# Shaping a helical minibinder against a polyketide cyclase

A tryptophan, with its broad indole ring, marked one end of the binding site on this target, a polyketide cyclase from Actinomycetes (the sequence may be one domain of it). From there, a helical stretch of leucine, valine and proline ran toward a cluster of charged and polar residues, with a short loop alongside.

Target sequence: MPTVRRTVTTTAPPTRVLPYLLDFENAVEWDAGTVTCELLSGDGSPGTVWHNVSKFAGRTVDLDYTLESVADHGFVIVGRNETTTSRDTITVSPDGAGSSVDYTAEFSFTGLGRWLWPVAMPLLSKLGNDTARTLKSALDRL

Starting 64-residue minibinder: NIKEFAKKLMKPFLEIYRGFKEEVEEKRKNDDDDDDDEEDEEEYEEILQAFRPYYYFLQYLINQ

A model of the two together, with the target as the first chain:
Amino acid sequence: MPTVRRTVTTTAPPTRVLPYLLDFENAVEWDAGTVTCELLSGDGSPGTVWHNVSKFAGRTVDLDYTLESVADHGFVIVGRNETTTSRDTITVSPDGAGSSVDYTAEFSFTGLGRWLWPVAMPLLSKLGNDTARTLKSALDRL
Amino acid sequence: NIKEFAKKLMKPFLEIYRGFKEEVEEKRKNDDDDDDDEEDEEEYEEILQAFRPYYYFLQYLINQ
């Protein structure tokens, strides 16, 4: 199962970081490749769904993200379409006056895509590096 | 039948490759900040080189 894990530090405190990330429409500001991310249903509690449109490897990819769980220091959100599942675990910890954010994405593919993950993994790794930079930039502005 | 399976994989493989090449070419044309370009170029080249052995493996299977 391909996994991308990145850790980002920011000057923003956890009390500002976690609510910002939980408002998943904000992914347009921090998640590299995201073009739109709009609420489909829910009130921000577990079960809330957003429709995400992203670019990946020069192609447009749509995923519906469902907020699966929320804890005091993080959350799990799962993106799905017909071929792909991305299980994203975000954890926010204090780091001095700021925060340390751990972002772990676990990917599953269906059909012929299961055989293409060796070329998908370097692409996902680059997306992870790009997202670490954009995430840090966005969080540092809070 | 491994040969037929490899033929079916070749099409989506090439689509991913072409899509990524188009992304790289578009990024190079829209160069608006040099500070990040060197790191991005190394990643692009590593990714492009990752496609090569997979392509040859599929070609080998197709020719069985």
């Amino acid at each position: 199962m391909p996994t991308v894990r990145r850790t980002v530090t920011t000057t923003a405190p956890p009390t500002r970081v976690l609510p910002y990330l939980l408002d998943f429409e904000n992914a347009v500001e921090w998640d590299a490749g995201t073009v739109t991310c709009e609420l489909l249903s829910g009130d921000g509690s577990p079960g809330t769904v957003w429709h995400n449109v992203s670019k990946f490897a020069g192609r447009t990819v749509d995923l519906d993200y469902t907020l699966e769980s929320v804890a005091d220091h993080g959350f799990v959100i799962v993106g799905r379409n017909e071929t792909t599942t991305s299980r994203d675990t975000i954890t926010v910890s204090p780091d001095g006056a700021g925060s340390s954010v751990d972002y772990t994405a676990e990917f599953s593919f269906t059909g012929l895509g299961r055989w293409l993950w060796p070329v998908a993994m370097p692409l996902l790794s680059k997306l992870g590096n790009d997202t670490a930079r954009t995430l840090k930039s966005a969080l540092d502005r809070l | 039948n491994i040969k037929e399976f490899a033929k079916k994989l070749m099409k989506p493989f090439l689509e991913i490759y072409r899509g990524f090449k188009e992304e790289v070419e578009e990024k190079r044309k829209n160069d608006d900040d040099d500070d990040d370009d060197e790191e991005d170029e190394e990643e692009y080249e590593e990714i492009l080189q990752a496609f090569r052995p997979y392509y040859y493996f599929l070609q080998y299977l197709i020719n069985q």

All structures and outcomes described here were computed, and none was measured in an experiment.

The binder's first helix lay against target Leu112, Trp115 and Leu116 and reached the loop at Ala57 and Gly58. Its second helix spanned the site from target Trp115 to Lys126 and Asn129. Each design was made from, and compared with, the best sequence so far, called the parent sequence.

## Phe5Leu and Glu23Asn

In the binder's first helix, Phe5 rested on target Leu112 and Trp115, while Glu23 hydrogen-bonded to the backbone of target Ala57 and Gly58. With leucine and asparagine in their places, predicted binding was much weaker. The complex could not be modelled reliably. Both shorter side chains may have fallen short of their partners, but their effects could not be separated.

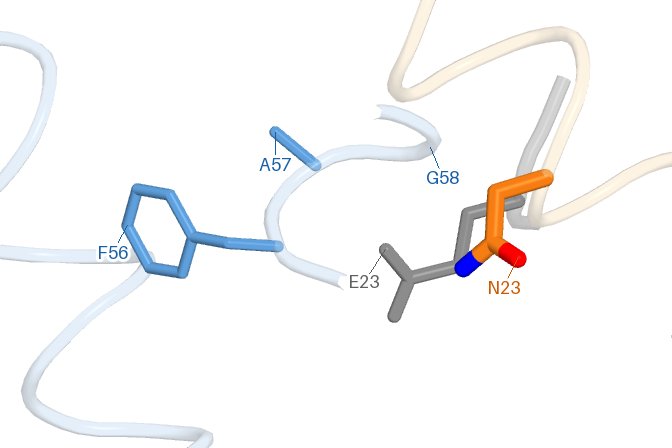
Glu23Asn is shown beside target Phe56, Ala57 and Gly58, with the old side chain in gray, the new one in orange and target residues in blue. Only one of the repeated predictions is pictured each time, with dashes for its possible hydrogen bonds; the text goes by what most predictions agree on, which may be fewer bonds.

## Phe13Gln and Glu39Leu

Binder Phe13, in the first helix, touched target Leu116 and Val119, whereas Glu39, in the second, had no lasting contact. Changing them to glutamine and leucine was expected to reduce affinity sharply. The binder's placement became uncertain. A polar amide would plausibly suit this nonpolar patch poorly, although the change at position 39 may also have contributed.

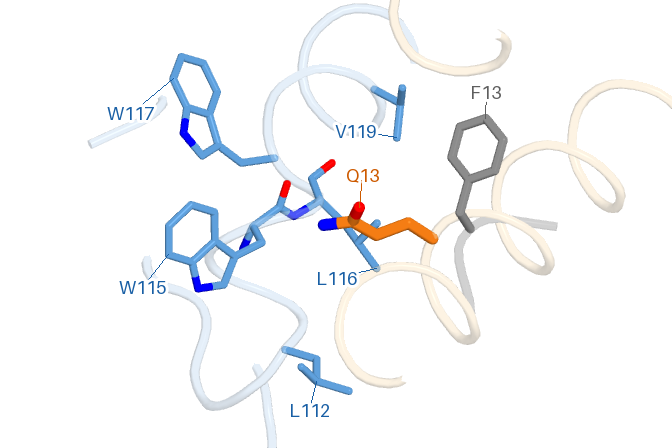
Phe13Gln is shown near target Trp115, Leu116 and Val119, with the variant superimposed on the parent's pose.

## Tyr54Asp

Tyr54, in the binder's second helix, hydrogen-bonded to the backbone of target Trp115 and lay against Leu116, Pro118 and Val119. The design with aspartate here was predicted to bind far worse. No dependable binding arrangement emerged. Aspartate probably could replace neither the ring's packing nor the hydroxyl's hydrogen bond, and it would bring a charge to a hydrophobic surface.

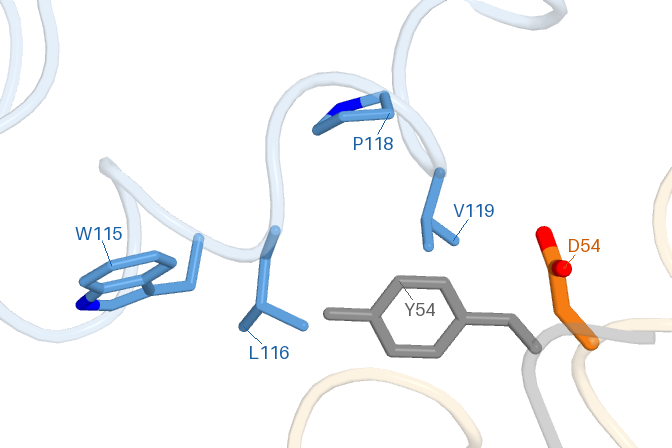
Tyr54Asp appears with target Trp115, Leu116, Pro118 and Val119.

## Glu23Phe

Phenylalanine replaced binder Glu23, the hydrogen-bonding partner of the target loop at Ala57 and Gly58. Predicted affinity was lower, and the new contacts could not be assigned with confidence. Exposed backbone generally favors a polar partner, so the loss of hydrogen bonding was a likely cause.

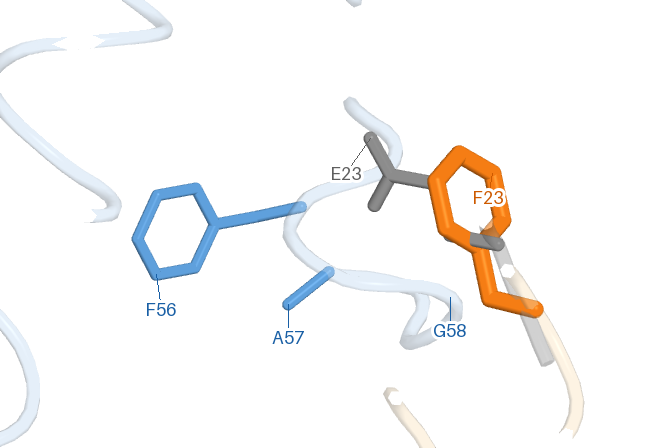
Glu23Phe is drawn next to target Phe56, Ala57 and Gly58.

## Leu9Trp and Glu43Arg

Leu9, in the binder's first helix, nestled among target Leu112, Trp115 and Leu116. Glu43, in the second, formed a salt bridge with target Lys126 and a hydrogen bond with Asn129, close to the like-charged Asp130. With tryptophan at 9 and arginine at 43, the modelled interaction became much weaker and had no well-defined geometry. Crowding by the indole, repulsion between arginine and the target lysine, or both could have been responsible.

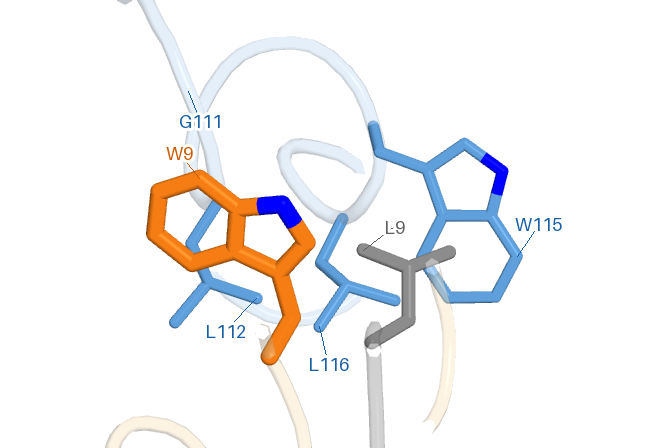
Leu9Trp is shown among target Gly111, Leu112, Trp115 and Leu116.

## Glu43Ser and Phe51Val

This design shortened two side chains in the binder's second helix: Glu43, which engaged target Lys126 and Asn129, and Phe51, which touched target Val119. Predicted affinity was far lower, and the binder could not be placed reliably. Serine cannot form a salt bridge and valine reaches less far than phenylalanine, so either change might have loosened the interface.

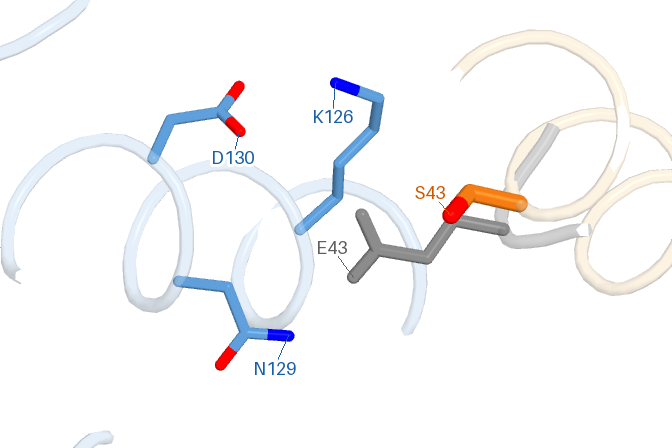
Glu43Ser appears beside target Lys126, Asn129 and Asp130.

## Ile47Val

Binder Ile47, in the second helix, sat against target Pro122, Leu123 and Lys126. Trimming it by one carbon to valine was expected to enhance affinity. Val47 kept the contacts with Pro122 and Leu123, though not Lys126 in this model, and binder Ala50 now met Pro122. The smaller side chain may have let the helix settle closer to the target. Ile47Val was carried into the parent sequence.

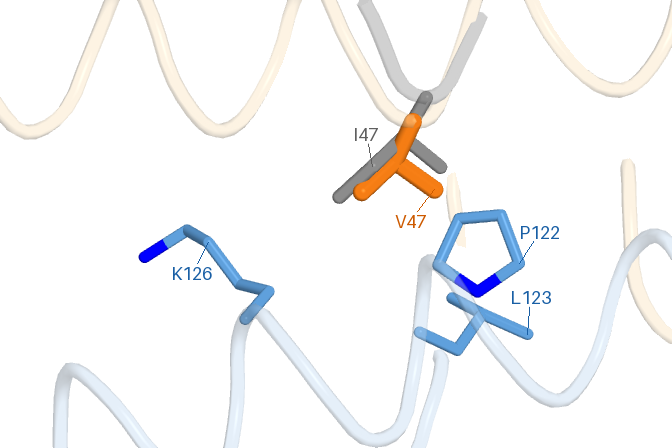
Ile47Val is drawn with target Pro122, Leu123 and Lys126.

## Glu43Arg

In the new parent sequence, binder Glu43 formed salt bridges with target Lys126 and Arg133 and still hydrogen-bonded to Asn129. With arginine as the only change, predicted binding was much weaker. No trustworthy structure resulted, but repulsion from the target's lysine and arginine probably outweighed any attraction to its Asp130.

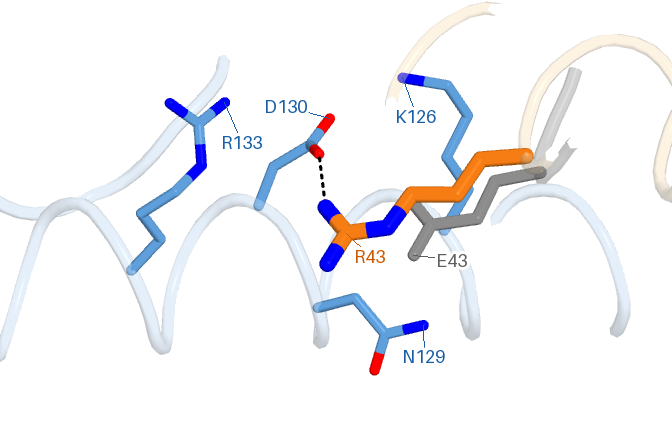
Glu43Arg is shown with target Lys126, Asn129, Asp130 and Arg133.

## Glu43Met

Methionine, similar in length but uncharged, replaced binder Glu43 opposite target Lys126, Asn129 and Arg133. This design was predicted to bind far worse, and its contacts remained uncertain. Since methionine introduced no charge repulsion, the result suggested that the carboxylate's own interactions mattered.

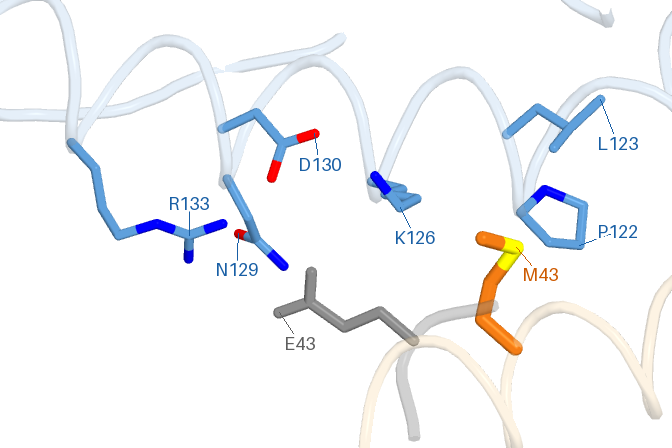
Glu43Met appears near target Pro122, Leu123, Lys126, Asn129, Asp130 and Arg133.

## Glu15Asp and Ile16Leu

In the binder's first helix, Glu15 only grazed target Arg59, and Ile16 made glancing contact with target Ala57, Arg59, Leu116 and Leu123. With aspartate at 15 and leucine at 16, the modelled interaction became stronger. Asp15 stayed at the margin, while Leu16 settled against target Leu123. Leucine's different branching may have fitted that surface better, although neither change was tested alone. Both entered the parent sequence.

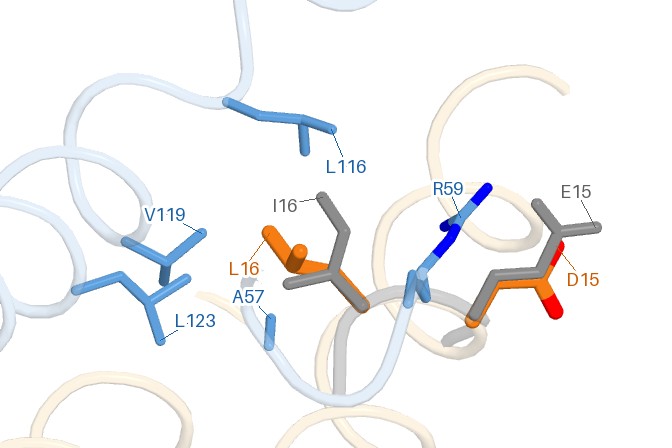
Ile16Leu and Glu15Asp are shown with target Ala57, Arg59, Leu116, Val119 and Leu123.

## Glu23Gln and Tyr44Asp

Binder Glu23 hydrogen-bonded to the backbone of target Ala57 and Gly58, and Tyr44, in the second helix, leaned on target Lys126. When they became glutamine and aspartate, predicted affinity was higher.

Gln23 kept the bond to Gly58, and Asp44 formed a salt bridge with Lys126. Elsewhere, binder Phe51 gained contact with target Leu123, binder Phe13 lost contact with target Leu116, and binder Lys27 came near the like-charged Lys126. The new salt bridge was a plausible source of the gain, but the glutamine could have shared in it. Both changes were carried forward.

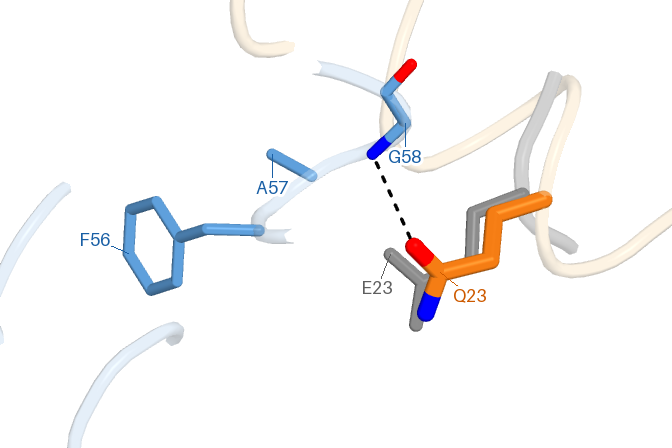
Glu23Gln is drawn beside target Phe56, Ala57 and Gly58.

## Phe13Tyr and Glu43Ile

Tyrosine replaced binder Phe13 against target Val119, and isoleucine replaced binder Glu43, the partner of target Lys126, Asn129 and Arg133. Together they were expected to reduce affinity greatly. Tyr13 still touched Val119, but Ile43 merely rested against Lys126, without the salt bridges or hydrogen bond. Binder Leu16 lost target Leu123, and binder Val47 lost a Lys126 contact that had reappeared in the parent sequence. Removal of the carboxylate was a likely cause, given the earlier single changes, while the tyrosine's effect remained unknown.

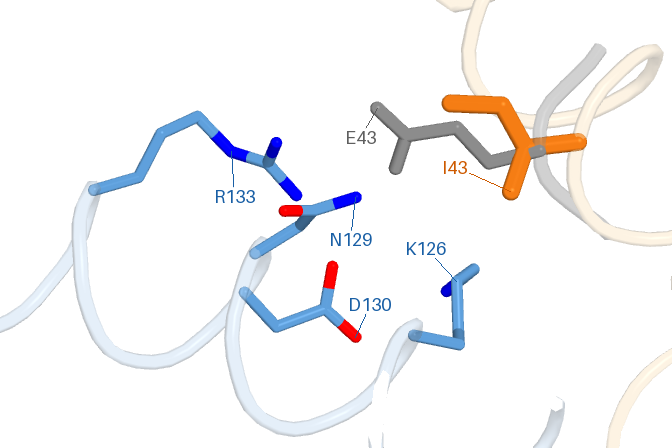
Glu43Ile appears with target Lys126, Asn129, Asp130 and Arg133.

## Glu43Met alongside Asp44

Binder Glu43, still bridging target Lys126 and Arg133, was changed to methionine in a parent sequence that now had Asp44 next door. Predicted binding was far weaker, and no reliable complex emerged. The neighboring acid apparently could not stand in for glutamate, perhaps because it engaged Lys126 without reaching Asn129 or Arg133.

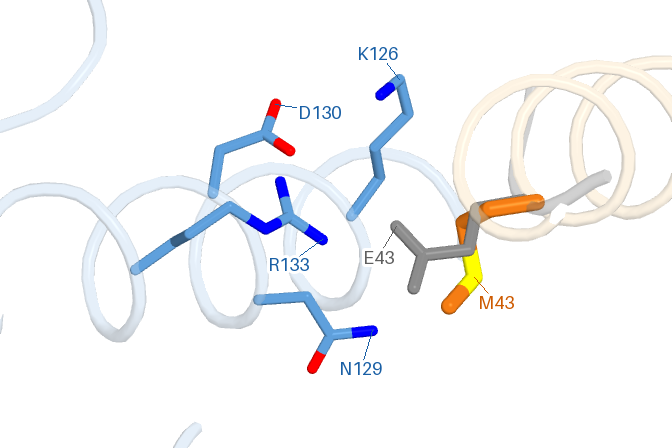
Glu43Met is shown beside target Lys126, Asn129, Asp130 and Arg133.

## Phe5Leu and Lys27Glu

In the binder's first helix, Phe5 covered target Leu112 and Trp115, and Lys27 lay near the positive charge of target Lys126. The design with leucine and glutamate at these positions was predicted to bind worse.

Leu5 retained only Trp115, with binder Lys8 now touching Leu112, and Glu27 found no lasting partner. Binder Leu16 lost target Leu123, and binder Glu43 lost its salt bridge to Lys126. These losses may have outweighed any relief of charge repulsion.

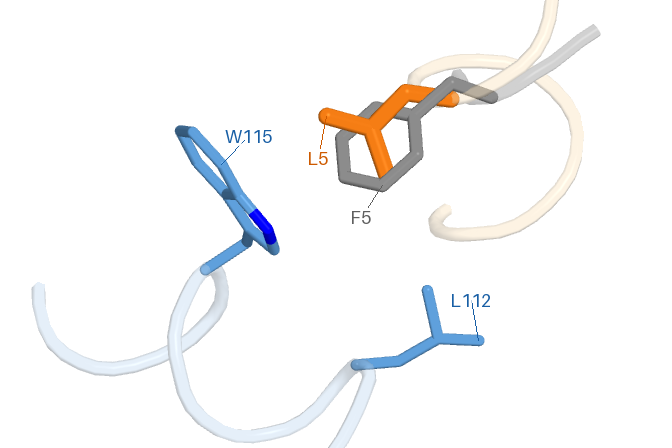
Phe5Leu is drawn against target Leu112 and Trp115.

## Pro12Met and Gly19His

Also in the binder's first helix, Pro12 rested on target Leu116, and Gly19 lightly brushed target Ala57 and Gly58. With methionine and histidine substituted, the modelled interaction became much weaker. The larger side chains might have crowded the interface, but the structure was too uncertain for contacts to explain the result.

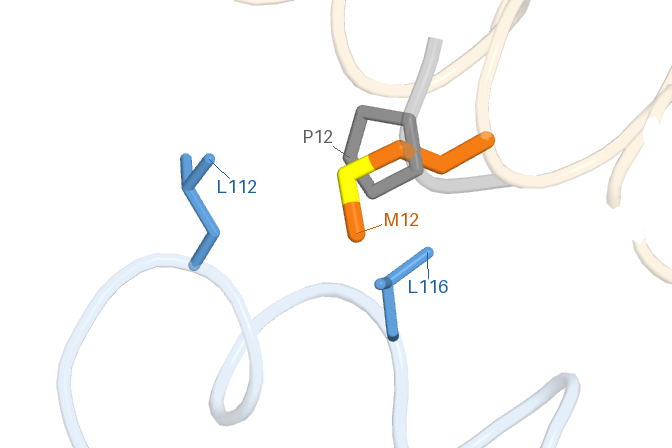
Pro12Met appears next to target Leu112 and Leu116.

## Phe5Leu and Pro12Ile

Leucine replaced binder Phe5 over target Leu112 and Trp115, and isoleucine replaced binder Pro12 over target Leu116. Predicted affinity was lower.

Leu5 touched only Trp115, while Ile12 reached both Leu112 and Leu116. Binder Lys8 also met Leu112, and binder Asp15 formed a salt bridge with target Arg59, but binder Leu16 lost target Leu116 and Leu123. The added contacts apparently did not repay the loss of the aromatic ring and of central packing.

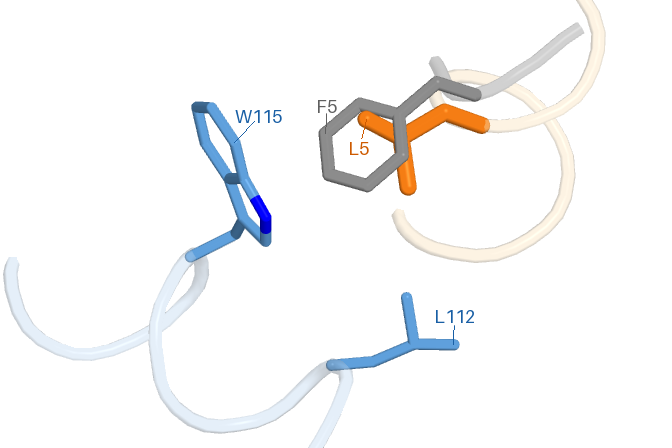
Phe5Leu is shown with target Leu112 and Trp115.

## The resulting design

The best design overall carried Glu15Asp, Ile16Leu, Glu23Gln, Tyr44Asp and Ile47Val. It was predicted to bind far better than the starting sequence, and its interface was modelled with confidence.

Final sequence: NIKEFAKKLMKPFLDLYRGFKEQVEEKRKNDDDDDDDEEDEEEDEEVLQAFRPYYYFLQYLINQ

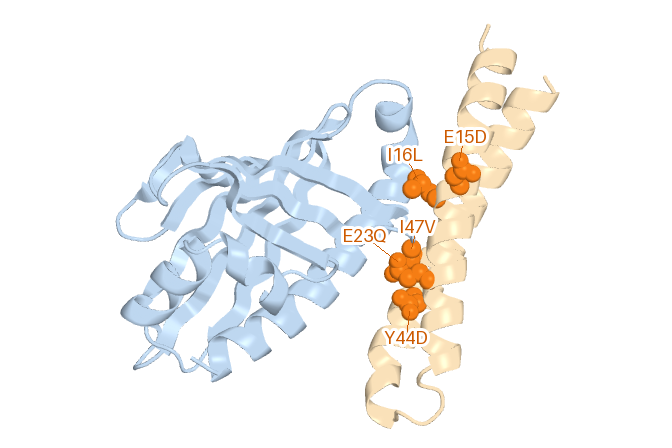
The whole final complex is shown with the target in pale blue, the binder in pale orange and the side chains that differ from the start as orange spheres.

## What this target wants from a binder

The predictions favored a well-fitted hydrophobic face over the target stretch from Leu112 to Leu123. Binder Phe5, Leu9, Pro12, Phe13, Leu16 and Phe20 supplied it from the first helix, and Val47, Ala50, Phe51 and Tyr54 from the second. Bulk alone was not rewarded, since valine was preferred to isoleucine at 47. At 54, the favored tyrosine offered both a ring and a hydrogen bond.

Opposite target Lys126, Asn129 and Arg133, the predictions favored acidic side chains, most clearly binder Glu43, with Asp40 and Asp44 also pairing with the lysine. At the target loop, they favored a long polar side chain at binder position 23, such as glutamine, that could reach the backbone of Gly58.

The clearest changes to avoid were a positive or uncharged residue at binder position 43, aspartate at 54 and phenylalanine at 23. With less certainty, because they were tested only in pairs, the predictions also disfavored smaller side chains at 5 and 51, larger ones at 9, 12 and 19, and more polar ones at 13.